# Designing a minibinder for a Parabacteroides DUF4248 domain-containing protein

Target sequence: MEETRNYTRVWAFYELALCYFPESTPKVASEKLRRWINESGNLKDKLLALDWKPGKKLLTPRQSTCIFDHLGEP

Starting minibinder: QMEENILRLALKNGFSETSARRLQELLREMDKAQVEPAERRVREEGGEEAEAALERARRARQKRMENMAEDIRQRRAAA

In silico complex, binder last:
């Protein structure tokens, strides 16, 4: 059985957010991650280039990898 | 070193004081969520797994700082 540290997969947005903000509720963690995406440099532009749409609940493996590469792996 | 310079770098690159403080707060929030728990685990539990988790958290922190600094140099305020 592989550990959940395999980051190259589909992630729900709230699931990925909880990795970075594990003591928040799913809603609060998602809000924090959205704020980070919107405000921390070119991350939003990189995600949009990977066909990410704001408000989307699922992230493709390329999109989730982009976030991990930018913010560091949890 | 680099996290101490994020506020100054943002101000030098045309960010308002409010925007620069917000960027600094985002980095601090990530440190509280990721680095501080790992430091606490090493202090309270010790062991190779706790030390490896701390090393990963610190490496992730370094990457966030470097990316933020580069983004500040390259982009207009994205608030």
């Amino acid at each position: 059985m592989e550990e959940t540290r395999n980051y190259t997969r589909v992630w729900a947005f709230y699931e990925l957010a909880l990795c970075y903000f594990p003591e928040s509720t799913p809603k609060v963690a998602s809000e924090k991650l959205r704020r980070w995406i919107n405000e921390s440099g070119n991350l939003k532009d990189k995600l949009l280039a990977l066909d990410w749409k704001p408000g989307k609940k699922l992230l493709t493996p390329r999109q989730s990898t982009c976030i991990f590469d930018h913010l560091g792996e949890p | 070193q680099m996290e101490e310079n994020i506020l100054r770098l943002a101000l030098k690159n045309g960010f308002s004081e409010t925007s620069a403080r917000r960027l600094q707060e985002l980095l601090r929030e990530m440190d509280k969520a990721q680095v501080e728990p790992a430091e606490r685990r090493v202090r309270e539990e010790g062991g190779e797994e706790a030390e490896a988790a701390l090393e990963r958290a610190r490496r992730a922190r370094q990457k966030r700082m470097e990316n933020m600094a580069e983004d500040i140099r390259q982009r207009r305020a994205a608030a």

All structures and changes in binding described here were computed, not measured.

## 1. Q34V + R56Q

Q34V + R56Q scored below the starting design, which remained the baseline. Neither the binder's Gln34, in helix 2, nor its Arg56, in helix 3, had held a steady target contact. The mutations removed an amide and a positive charge, and the candidate could not be placed reliably on the target, so the contacts offered no explanation.

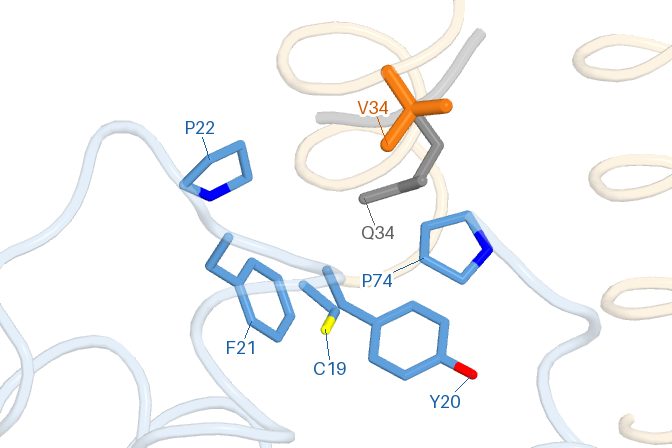
Q34V near target Cys19, Tyr20 and Pro74, with the old side chain gray, the new one orange and target residues blue. Throughout, dashed lines are the polar contacts of just the one model drawn; a bond that most other predictions lack is treated as absent in the text.

## 2. S19K

S19K was strongly favored by the calculation and became the baseline. Neither serine nor lysine at this helix 2 position made steady contact with the target, but the binder shifted its pose. Its Leu26 now rested against target Glu39, its Gln34 against target Pro74, and its Arg64 against target Trp36. The benefit probably came from this new seating, although the contacts did not show how lysine brought it about.

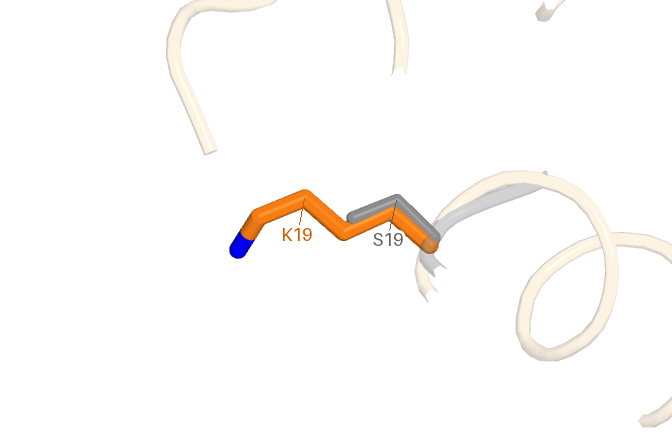
S19K, with no target residue near enough to be drawn.

## 3. L27F + A60K

L27F + A60K scored far below the baseline. The binder's Leu27, in helix 2, had lain against target Trp36, and its Ala60, in helix 3, against Gly72 in a target loop. With both side chains enlarged, no dependable pose emerged. Crowding was plausible at either site, but the two effects could not be separated.

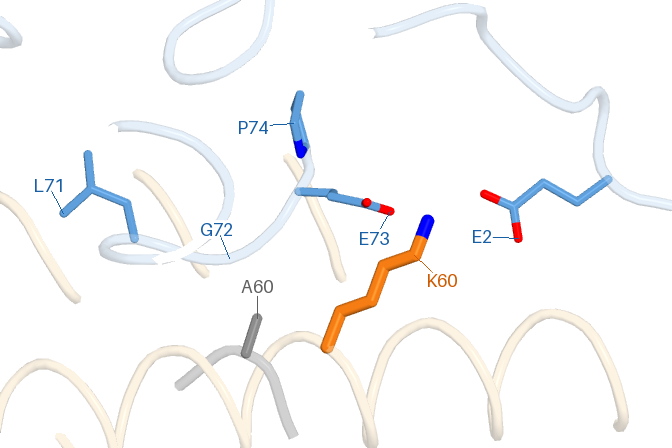
A60K beside target Leu71, Gly72, Glu73 and Pro74.

## 4. A60I + D71L

A60I + D71L was predicted to be severely damaging, and the binder's placement became uncertain. Both mutations lay in helix 3. Isoleucine added branched bulk where Ala60 had met target Gly72. The binder's Asp71 had touched target Gly41 and hydrogen-bonded to the backbone and side chain of target Asn42, which a leucine side chain cannot do. Either crowding or lost polar pairing could have been responsible.

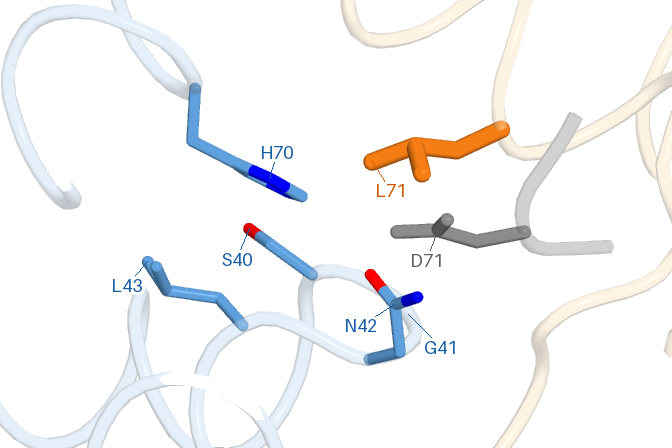
D71L near target Ser40, Gly41 and Asn42.

## 5. L26R + A33G

The calculation disfavored L26R + A33G, both in helix 2. The binder's Leu26 had spread across target Arg35, Trp36, Glu39 and Ser40. Arginine stayed against Trp36 and formed a salt bridge with Glu39 and a hydrogen bond to Ser40, but left Arg35.

Meanwhile, the binder's Ala33 had rested on target Phe21, whereas glycine only grazed target Tyr20 and Pro22. The new polar contacts, including a salt bridge from binder Glu29 to target Lys32, apparently did not make up for the lost packing. Glycine may also have loosened the helix.

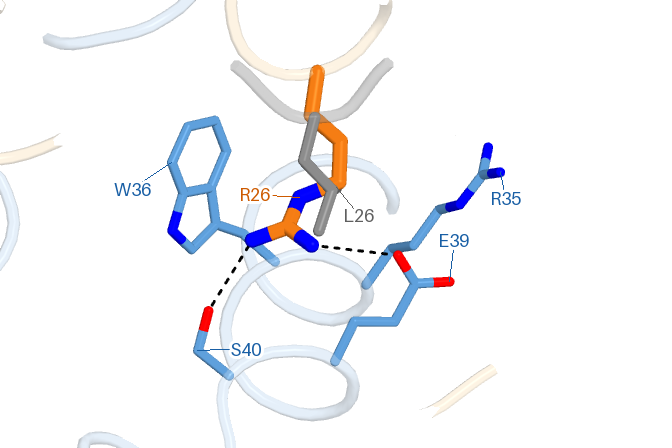
L26R among target Arg35, Trp36, Glu39 and Ser40.

## 6. L26Q

On its own, L26Q scored far below the baseline. Of the target residues that leucine had covered, glutamine retained only Trp36. The binder's Leu27 also came away from Trp36, and its Met30 from target Tyr20 and Phe21, although its Glu29 gained a hydrogen bond to Trp36. This suggested that a nonpolar side chain at position 26 helped seat a whole stretch of helix 2.

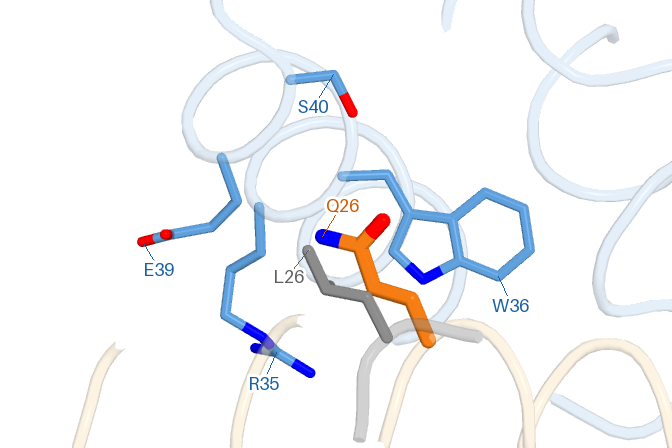
L26Q facing target Arg35, Trp36, Glu39 and Ser40.

## 7. R64D

R64D was heavily disfavored, and the calculation settled on no reliable arrangement of the complex. From helix 3, the binder's Arg64 had lain against target Trp36 and Leu71 and hydrogen-bonded to the Leu71 backbone. Aspartate is short and negatively charged, so it probably could neither cover these nonpolar side chains nor donate that hydrogen bond.

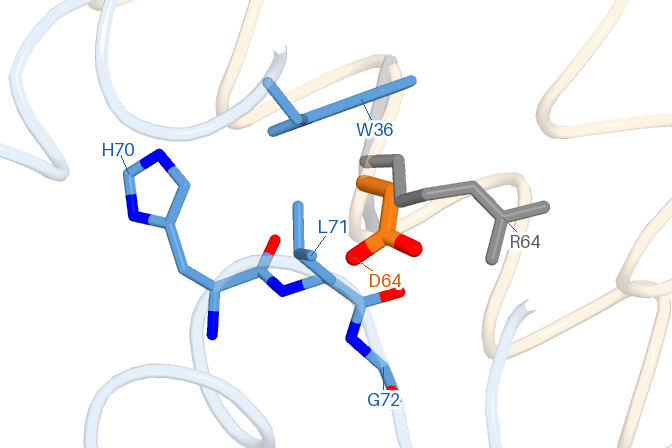
R64D near target Trp36, His70 and Leu71, with the variant laid onto the earlier design's pose.

## 8. L26W + D71H

L26W + D71H was predicted to be very damaging. Tryptophan at binder position 26 kept contact with target Trp36, Glu39 and Ser40 but lost Arg35. Histidine at binder position 71 merely brushed target Asn42, without aspartate's hydrogen bonds.

The binder's Asn67 gained a hydrogen bond to the backbone of target Asp69, but its Leu27 and Arg64 left Trp36 and its Gln34 left target Pro74. Either new ring might have unsettled the interface.

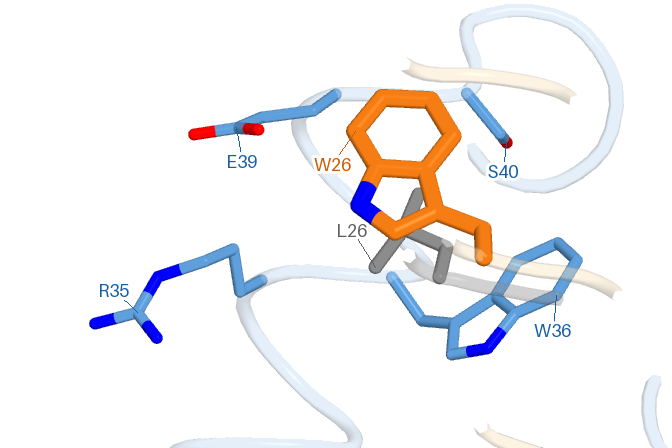
L26W beside target Arg35, Trp36, Glu39 and Ser40.

## 9. A33V

Small as it was, A33V put the candidate far below the baseline. Valine lost alanine's contact with target Phe21 and only skimmed Tyr20. Next to it in helix 2, the binder's Gln34 lost its hydrogen bond to the backbone of target Cys19 and its contact with Pro74. The binder's Arg22 also came close to the like-charged target Arg35. Alanine seemed to fit a narrow space that valine overfilled and glycine had left underfilled.

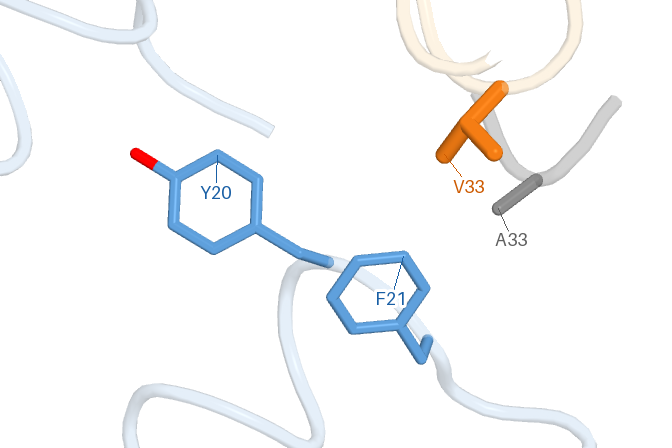
A33V next to target Tyr20 and Phe21.

## 10. L26Y + D71S

The calculation strongly disfavored L26Y + D71S. Tyrosine at binder position 26 still met target Arg35, Trp36 and Glu39, though not Ser40. Serine at binder position 71 kept the contact with target Gly41 and the hydrogen bond to the Asn42 backbone, but not the bond to its side chain. The binder's Arg64 again left Trp36. As with candidate 8, an aromatic ring at 26 came together with the loss of Asp71, so neither could be blamed alone.

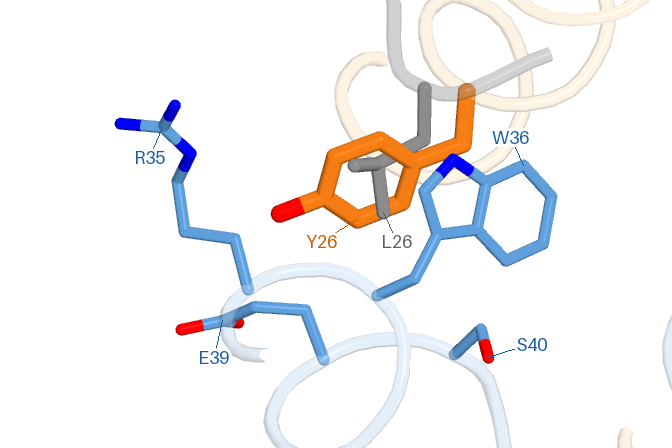
L26Y against target Arg35, Trp36, Glu39 and Ser40.

## 11. Q34F

Q34F scored far below the baseline. In the pose adopted after S19K, the binder's Gln34 had hydrogen-bonded to the backbones of target Cys19 and Tyr20 while lying against Tyr20 and Pro74. Phenylalanine kept only the Pro74 contact, and binder Arg22 drew near target Arg35. Backbone groups at the end of a helix often need hydrogen-bond partners, a role that an amide can fill and a phenyl ring cannot.

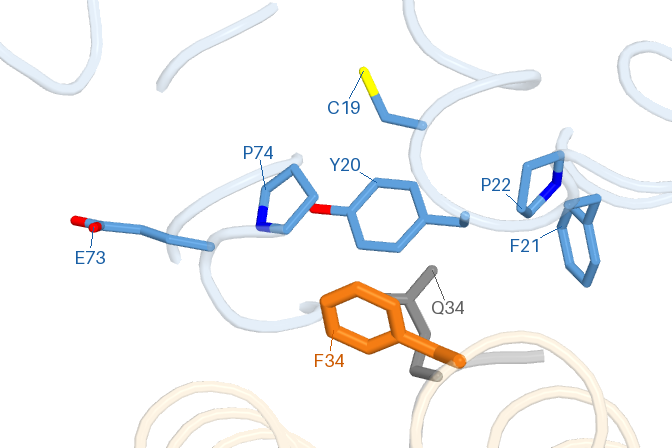
Q34F near target Cys19, Tyr20 and Pro74.

## 12. R64I

A large penalty was predicted for R64I. Isoleucine still touched target Trp36 and Leu71, but could not hydrogen-bond to the Leu71 backbone. The binder's Leu27 slipped off Trp36, its Gln34 left target Pro74, and its Arg22 approached target Arg35. Nonpolar contact alone therefore appeared insufficient at position 64.

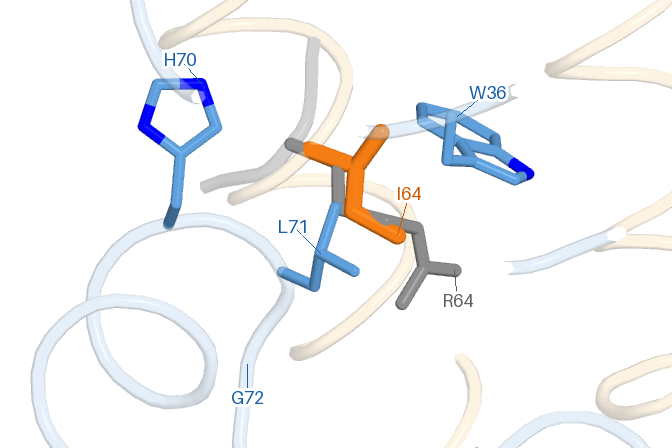
R64I beside target Trp36, His70 and Leu71.

## 13. R64Q

R64Q also scored below the baseline, though less severely. Glutamine preserved both the packing with target Trp36 and Leu71 and the hydrogen bond to the Leu71 backbone, and the binder's Lys19 gained a salt bridge with target Glu39. The milder loss, compared with aspartate or isoleucine, suggested that donating this hydrogen bond mattered. Arginine's remaining advantage may have come from its length or charge, but the contacts did not settle this.

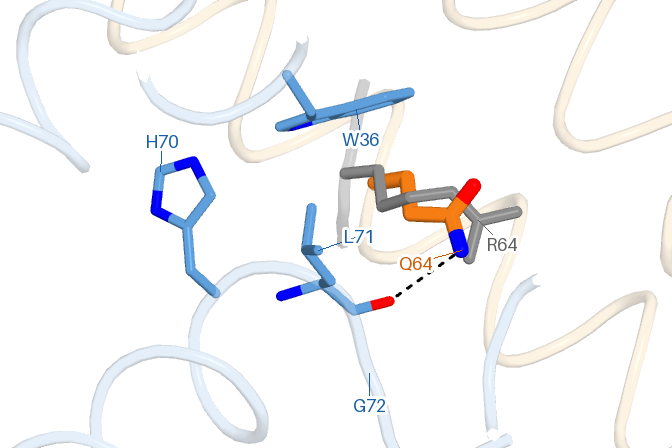
R64Q near target Trp36, His70 and Leu71.

## 14. L26M + A60G

L26M + A60G was predicted to be advantageous and became the baseline, with Lys19 carried forward. Methionine, flexible and nonpolar, covered target Arg35, Trp36 and Glu39, giving up Ser40. Glycine at binder position 60 only lightly touched target Leu71 and Gly72.

Elsewhere, binder Glu29 formed a salt bridge with target Lys32, and binder Arg56 hydrogen-bonded to the backbone of target Pro74. Binder Asp71 exchanged its packing against target Gly41 for a hydrogen bond to that residue's backbone. Methionine's adaptability or the room freed by glycine may have allowed these adjustments, but neither mutation was tested alone.

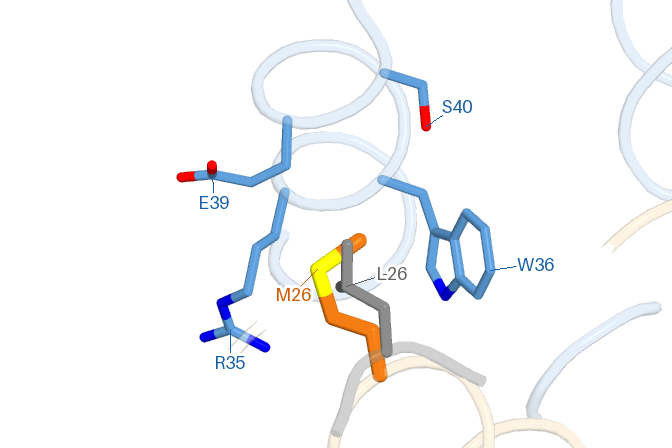
L26M among target Arg35, Trp36, Glu39 and Ser40.

## 15. L23S + Q34H

Against the new baseline, L23S + Q34H was strongly disfavored. In helix 2, Leu23 had only grazed target Glu39, and serine made no steady contact. Histidine at 34, like phenylalanine, kept target Pro74 but lost the hydrogen bonds to the Cys19 and Tyr20 backbones. Binder Arg56 also lost its bond to Pro74, and binder Glu29 its packing against target Lys32. Glutamine's reach and geometry thus seemed important, although L23S may have contributed.

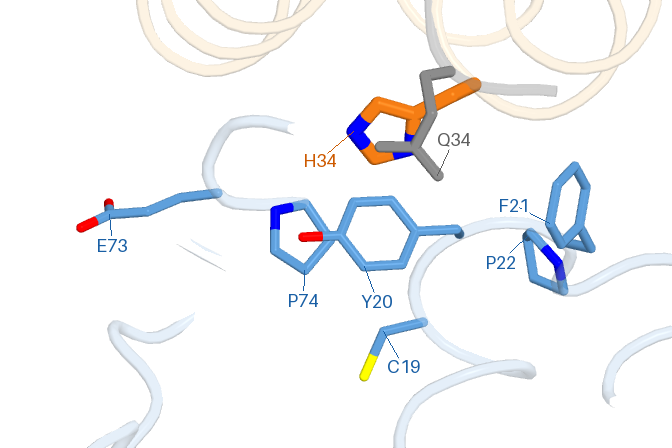
Q34H near target Cys19, Tyr20 and Pro74.

## 16. K19L + R75Y

K19L + R75Y was predicted to be highly damaging and yielded no trustworthy pose. In this baseline, the binder's Lys19 formed a salt bridge with target Glu39, which leucine could not replace. Arg75, in the binder's helix 3, had been in only marginal contact with target Gly41 and Asn42. Losing lysine was a plausible cause, given the earlier effect of S19K, but tyrosine's share remained unknown.

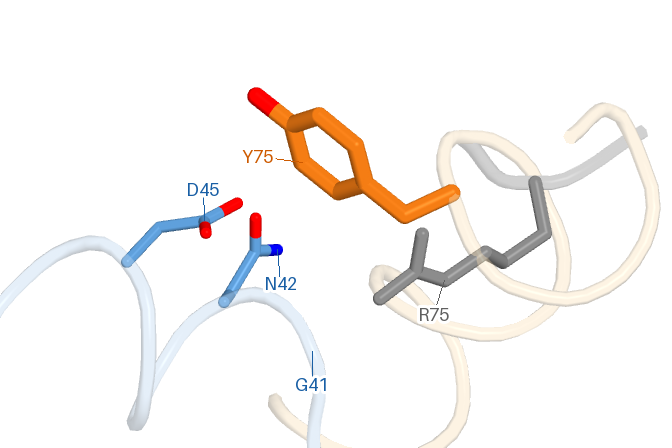
R75Y near target Gly41, Asn42 and Asp45.

## 17. M26Q + K63G

M26Q + K63G scored far below the baseline. Glutamine at binder position 26 touched target Trp36 and Glu39 but lost Arg35, and binder Glu29 parted from target Lys32. Lys63, in the binder's helix 3, had skimmed target Phe68, Asp69, His70 and Gly72, while glycine made no steady contact. The result agreed with L26Q, though another glycine could also have weakened helix 3.

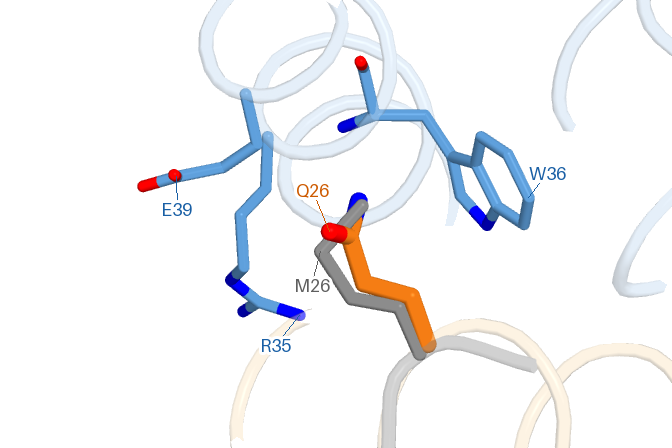
M26Q facing target Arg35, Trp36 and Glu39.

## The final design

The best design was candidate 14, carrying S19K + L26M + A60G. It scored far above the starting design, and its interface was predicted with confidence.

Final sequence: QMEENILRLALKNGFSETKARRLQEMLREMDKAQVEPAERRVREEGGEEAEAALERARRGRQKRMENMAEDIRQRRAAA

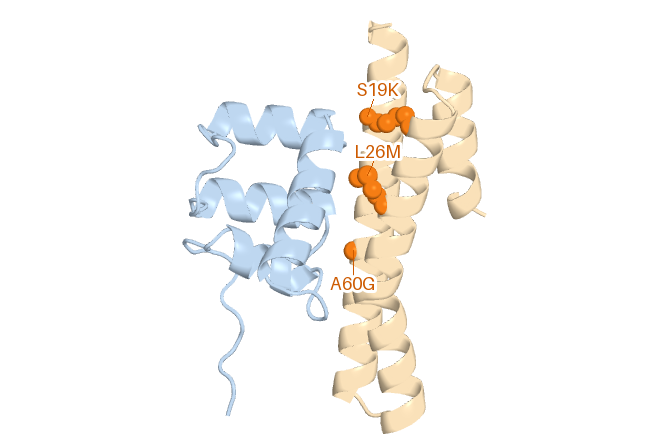
The whole final complex, with the target pale blue, the binder pale orange and the side chains that differ from the start as orange spheres.

## What this target wants from a binder

The predictions favored nonpolar packing around target Trp36, supplied by binder Met26, Leu27, Met30 and Met68 and by Arg64. Position 26 did best with methionine or leucine, while candidates with polar or aromatic residues there scored lower. Binder Met30 also met target Tyr20 and Phe21, and Phe21 was best served by alanine at binder position 33.

Around this core, the calculation favored well-placed hydrogen bonds: binder Gln34 to the backbones of target Cys19 and Tyr20, and binder Arg64 to the backbone of target Leu71. Binder Asp71 paired with target Gly41 and Asn42, and every candidate lacking it scored far lower, though always with a second mutation. Lysine was favored at binder position 19, where it ultimately paired with target Glu39. Binder Glu29 paired with target Lys32 and Arg35, and binder Arg56, Asn67 and Gln74 bonded to target Pro74, His70 and Asn42, respectively, but none of these was tested alone.

The predictions argued against valine at binder position 33, rings at 34 and each tested replacement for Arg64. On evidence from paired mutations only, they also favored keeping position 60 as small as alanine or glycine.